Designing a nanobody against molybdopterin synthase

An arginine extends from a helix of the target, the catalytic subunit of molybdopterin synthase from Alphaproteobacteria, beside a stretch of hydrophobic side chains. The binder facing it is a nanobody. All structures and outcomes here are computed, and none has been measured.

Target sequence: MAVSVKVQTERFDAGALLDALTGRDSSCGAVASFTGQVRGGDDLVALELEHYPGVTEQALGRIADEAVRRWSLGEAVIIHRVGRMAVGEPIVFVGASAPHRRAALEATSFMIDILKTQAPFWKREHTSSGSHWVEPRPGDDEAASAWLAGEKESTA

Starting nanobody: EVQLQASGGGFVQPGGSLRLSCAASGSGSIPDNVGWFRQAPGKEREFVSAILELFGPRSYYADSVKGRFTISRDNSKNTVYLQMNSLRAEDTATYYCAPIEGYTSPGDYRYWGQGTQVTVSS

Numbering runs sequentially along each chain, without an antibody scheme. All mutations are in the binder. Each step is compared with the reference, the best design so far, beginning with the starting nanobody.

Step 1. Problem: In CDR3, Y103 hydrogen-bonds to target H80 and packs against it, L49, K116, F121 and K123. How does Y103->D fare? Solution: It ranks lower and is dropped. D103 touches target F121 and makes a backbone hydrogen bond with K116, but loses H80. Aspartate is probably too short to replace the ring and its hydroxyl.

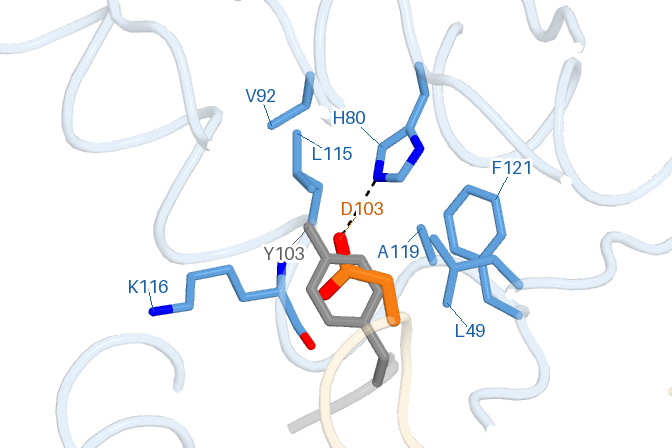
Y103->D near target H80, K116 and F121, with the old side chain gray, the new one orange and target residues blue. Dashes in these pictures mark polar contacts in a single prediction; the text follows the consensus of the predictions, so the two can differ.

Step 2. Problem: N33 in CDR1 hydrogen-bonds to target Q118. In CDR3, P106 has no stable contact and D108 rests on target W133. What does N33->F/P106->A/D108->E do? Solution: The variant ranks far lower and is discarded. It has no reliable pose, so the cause is unclear, although phenylalanine cannot supply the side-chain hydrogen bond of N33.

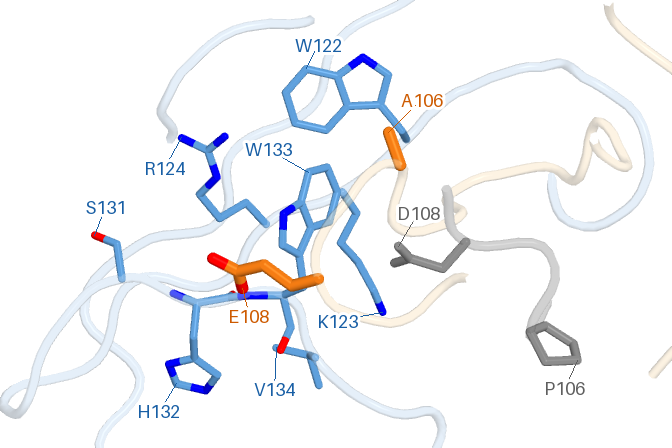
P106->A/D108->E laid onto the earlier pose, near target W122, K123 and W133.

Step 3. Problem: L52 in CDR2 grazes target V55 and A59, while S105 and Y109 in CDR3 make no lasting contact. What follows from L52->V/S105->Y/Y109->S? Solution: This design also ranks far lower and is set aside. It cannot be placed with confidence, and the sparse original contacts do not explain why.

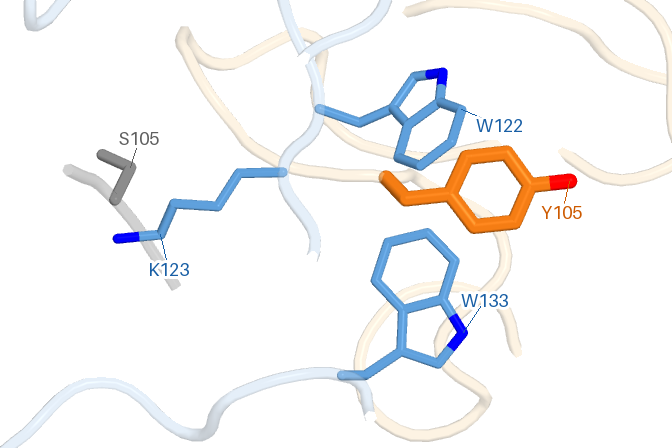
S105->Y laid onto the earlier pose, near target W122, K123 and W133.

Step 4. Problem: In CDR2, F55 packs against target R62, I63, E66 and F110, and the backbones of F55 and G56 hydrogen-bond to R62. E101 in CDR3 skims target T117 and A119 to F121. Where does F55->N/G56->D/E101->F rank? Solution: It ranks lower, so the reference stays. No dependable pose emerges. Losing a ring from a partly hydrophobic surface, or a flexible glycine from the loop, could be responsible.

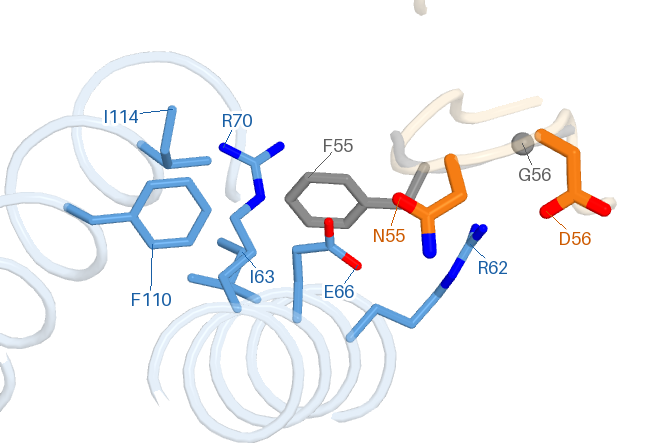
F55->N/G56->D laid onto the earlier pose, near target R62, I63, E66 and F110.

Step 5. Problem: N33 bonds to target Q118, Y103 lies against target H80 and F121, and Y111 in CDR3 brushes target E135. What happens with N33->D/Y103->N/Y111->E? Solution: The design ranks lower and is not kept. D33 and E111 find no stable partner, N103 touches target P136 instead, and binder G102 loses its backbone bond with target T117. The smaller residue at 103 may loosen CDR3, though the other mutations could contribute.

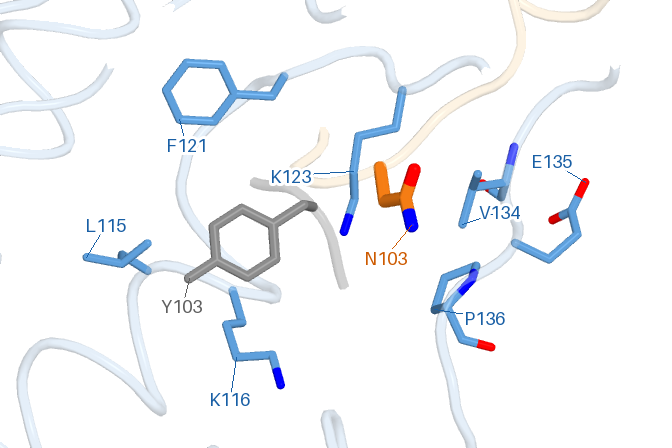
Y103->N near target K116, F121, K123 and P136.

Step 6. Problem: R58 in CDR2 lies against target R62, bringing positive charges together. What is the effect of R58->F? Solution: It ranks higher and becomes the reference. F58 packs against target Q58, A59 and R62, while binder L52 now rests on target V55 and binder F55 reaches target I114. The ring probably both relieves repulsion and covers the helix face.

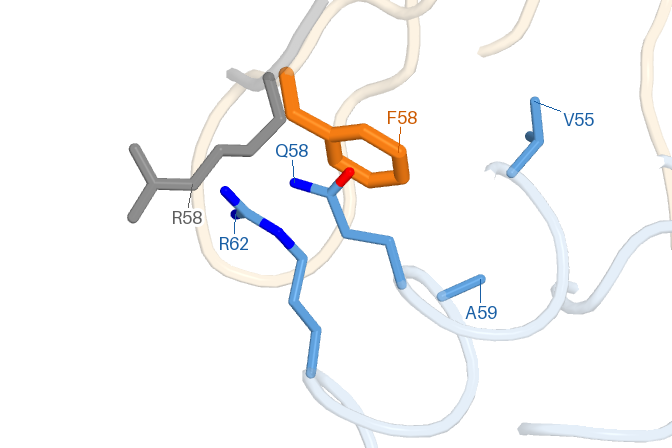
R58->F near target V55, Q58, A59 and R62.

Step 7. Problem: L52 packs against target V55 and I100 in CDR3 against target P120, while T104 shares a backbone hydrogen bond with target F121. How does L52->F/I100->L/T104->N compare? Solution: The set ranks higher and is carried forward. F52 spans target V55 and P120, L100 keeps P120, and N104 meets P136. The backbone pairing rearranges: binder G102 bonds with target F121, and binder Y103 trades F121 for K116. Fuller hydrophobic packing may help, but no mutation is tested alone.

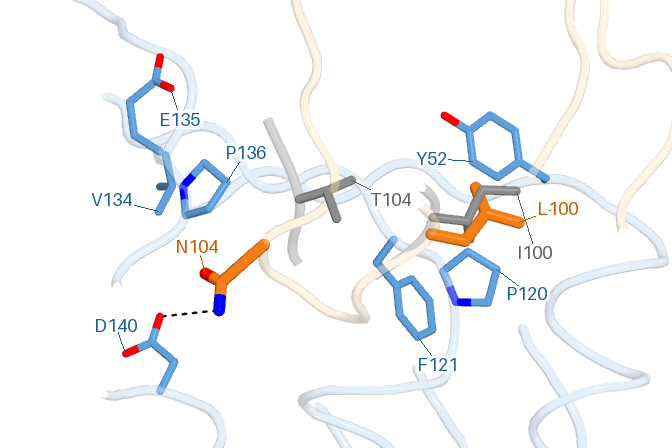
T104->N/I100->L near target Y52, P120, F121 and P136.

Step 8. Problem: N33 bonds to target Q118, F52 covers target V55 and P120, and Y103 bonds to target H80 and K116 while packing against L115 and F121. What comes of N33->D/F52->W/Y103->F? Solution: It ranks far lower and is dropped. The pose shifts, W52 keeps only target V55, and neither D33 nor F103 holds a contact. Binder L100 also leaves target P120. The missing tyrosine hydroxyl, the bulky tryptophan or the new charge could each be the cause.

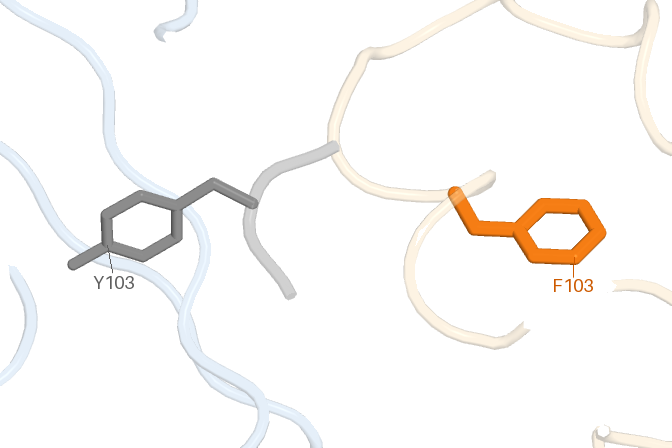
Y103->F with the old binder laid onto the new pose, where no target residue is close enough to draw.

Step 9. Problem: F55 packs against target I63, E66, F110, I114 and L148, and its backbone bonds to R62. How does F55->S rank? Solution: Far lower, and the reference is unchanged. S55 hydrogen-bonds to target E66 but gives up the packing. Binder L54 loses target A59 and Q118, and binder G56 loses its bond to R62. The ring appears to anchor the whole CDR2 tip, which a small polar side chain cannot do.

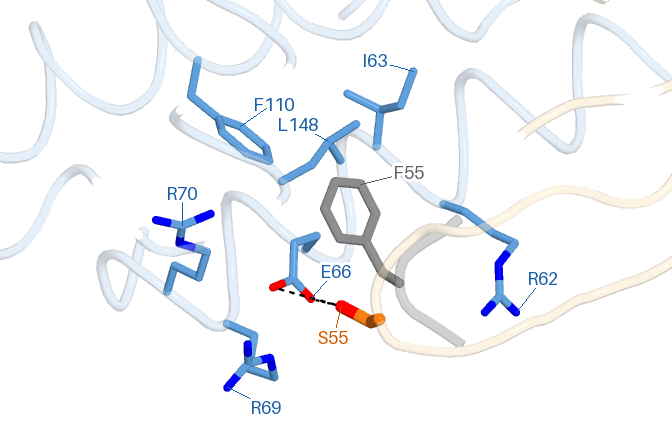
F55->S near target R62, I63, E66, F110 and L148.

Step 10. Problem: F58 lies on target Q58, A59 and R62, L100 on target P120, and N104 on target P136. What does F58->L/L100->S/N104->K bring? Solution: The variant ranks lower and is left behind. In a shifted pose, L58 keeps the helix contacts and adds target V55, S100 hydrogen-bonds to target Y52, and K104 only grazes target W122 and W133. Binder N33 loses target Q118. Since position 58 still packs, the lost cover on P120 is a plausible cause.

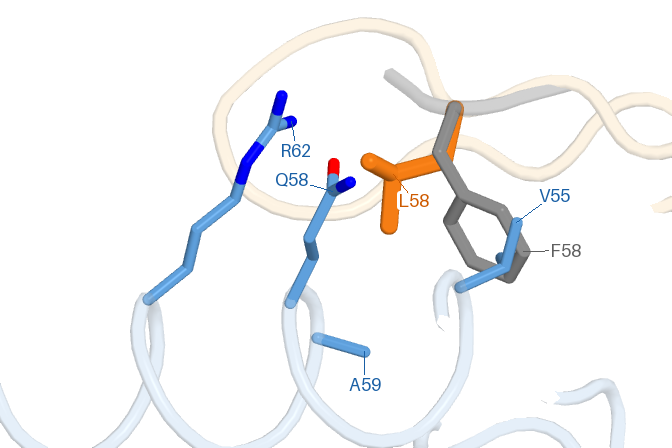
F58->L near target V55, Q58, A59 and R62, with the old binder laid onto the new pose.

Step 11. Problem: F55 sits against target I63, F110 and I114, L100 touches target P120, and G102 pairs its backbone with target T117 and F121. What results from F55->W/L100->T/G102->Y? Solution: The design ranks far lower and is discarded. The pose moves, and W55 retains much of the packing but loses target I114 and the bond to R62. T100 and Y102 make no stable contact, and binder Y103 leaves target H80. A large side chain at 102 may obstruct the close backbone approach that glycine allows.

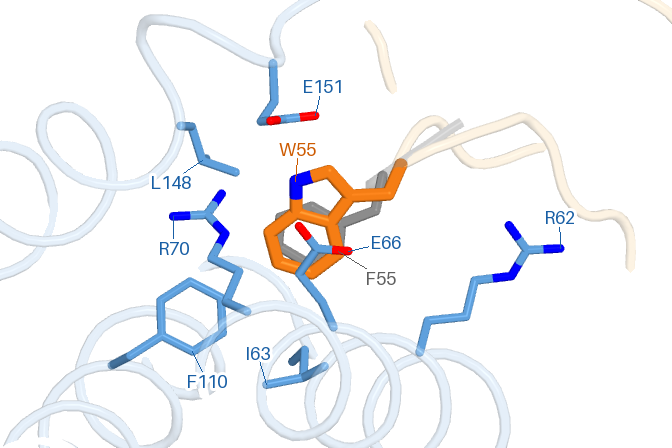
F55->W near target R62, I63, E66, F110 and L148.

Step 12. Problem: N33 bonds to target Q118, P57 in CDR2 brushes target R62, and Y103 nestles among target H80, L115, K116 and F121. Where does N33->Q/P57->Q/Y103->D land? Solution: It ranks lower and is not retained. Q33 preserves the Q118 bond and Q57 still brushes R62. D103 forms a salt bridge with target K123, but the tyrosine's contacts vanish, along with the bond from binder G102 to target F121. As in step 1, aspartate seems a poor substitute for the ring.

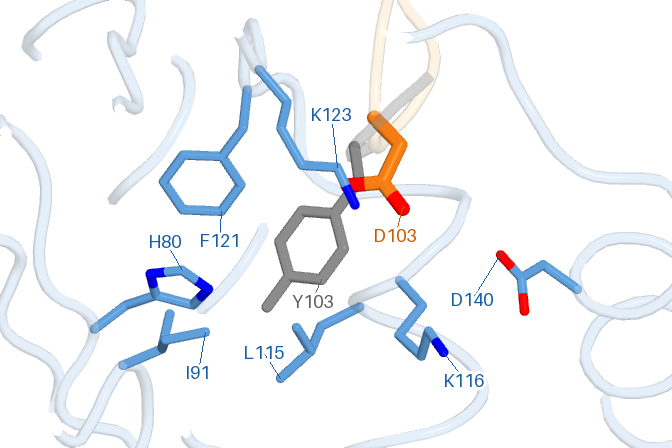
Y103->D near target H80, K116, F121 and K123.

Step 13. Problem: F58 covers target Q58, A59 and the positively charged R62. What does F58->D do? Solution: The mutant ranks lower, so F58 stays. D58 gains a hydrogen bond to target Q58 and a salt bridge with R62, but binder F52 loses target P120 and binder L54 loses target A59 and I63. Together with step 6, this suggests that nonpolar packing here is worth more than an opposite charge, which must shed water to pair.

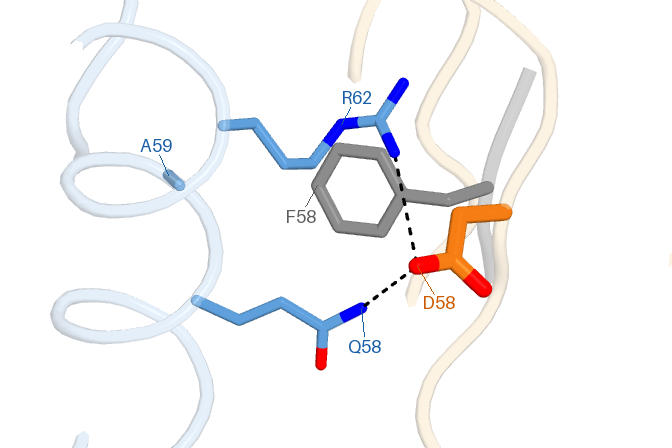
F58->D near target Q58, A59 and R62.

Step 14. Problem: L54 in CDR2 packs against target A59, R62, I63 and Q118. Its backbone and that of G56 bond to R62, while S105 skims target P120 to W122. How does L54->F/G56->L/S105->R fare? Solution: It ranks far lower and is dropped. F54 moves toward target A144 and L148, L56 takes over target I63 and bonds to Q118, and R105 touches target W133 and forms a salt bridge with E135. The CDR2 backbone bonds to R62 disappear, suggesting that the added bulk displaces the loop.

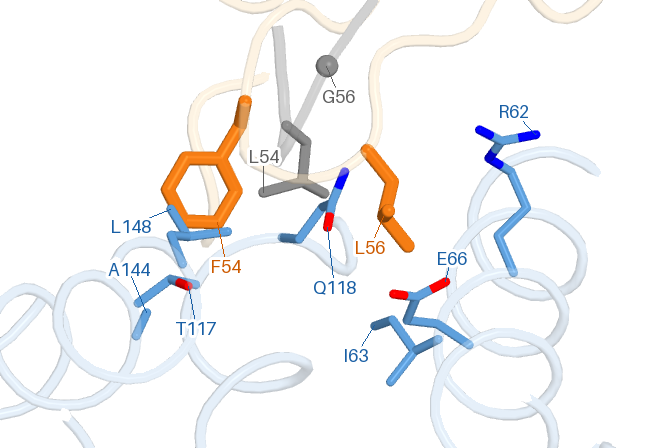
L54->F/G56->L near target R62, I63, Q118 and L148, with the old binder laid onto the new pose.

Step 15. Problem: P57 grazes target R62, E101 target K116 to Q118, and S105 target P120 to W122. What follows from P57->S/E101->Y/S105->N? Solution: This variant ranks higher and becomes the reference. S57 and Y101 touch the target only lightly. N105 hydrogen-bonds to the backbone of target F121 and packs against W122, while binder P106 gains target P136. The asparagine offers the most visible explanation, although its contribution is not isolated.

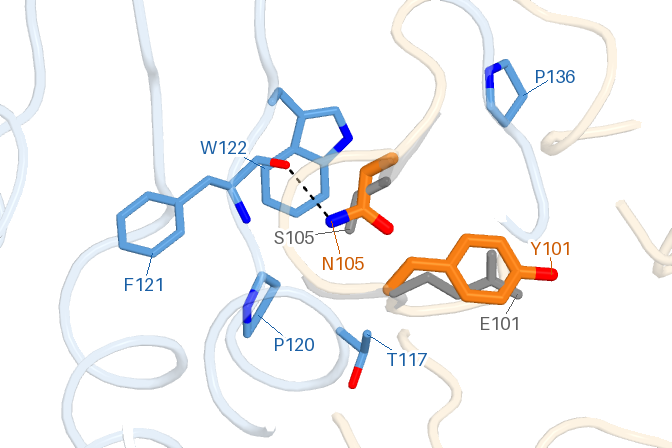
S105->N/E101->Y near target T117, P120, F121, W122 and P136.

The best design overall comes from step 15 and ranks far higher than the start, with a confidently predicted interface. It carries L52->F/P57->S/R58->F/I100->L/E101->Y/T104->N/S105->N.

Final nanobody: EVQLQASGGGFVQPGGSLRLSCAASGSGSIPDNVGWFRQAPGKEREFVSAIFELFGSFSYYADSVKGRFTISRDNSKNTVYLQMNSLRAEDTATYYCAPLYGYNNPGDYRYWGQGTQVTVSS

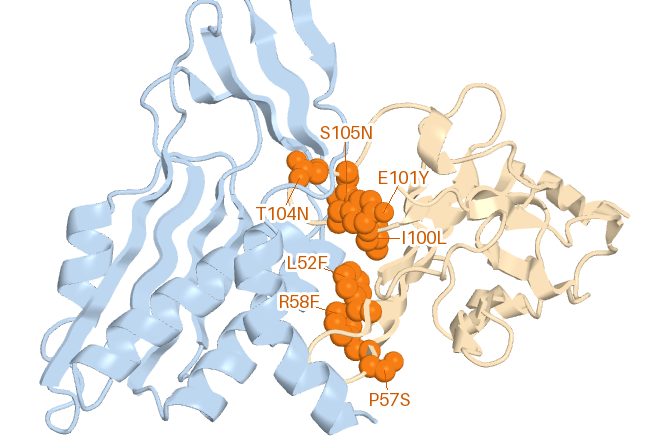
The whole final complex, with the target pale blue, the binder pale orange and side chains that differ from the start as orange spheres.

On this target's helical face, the predictions favor hydrophobic CDR2 side chains. Binder F55 covers target I63, F110 and I114, with L54 beside it, and F58 lies over target A59 and R62. The backbone of binder residues 54 to 56, ending in glycine, hydrogen-bonds to R62. Binder F52 and L100 cover target P120, while framework F37, F47 and Y60 pack around target Y52 and V55.

In CDR3, the predictions favor glycine at 102 for backbone pairing with target T117 and F121, and tyrosine at 103 for packing and a hydrogen bond to target H80. Amides suit binder position 105, beside the target F121 backbone, and position 33, beside target Q118. The support is firmest at binder positions 55, 58 and 103, where mutations are tested alone.

The predictions argue against either charge at binder position 58, small polar residues at 55 or 103, and, less certainly, polar residues at 100 or extra bulk at 54, 56 and 102. In these models, a new salt bridge or hydrogen bond does not make up for lost aromatic packing.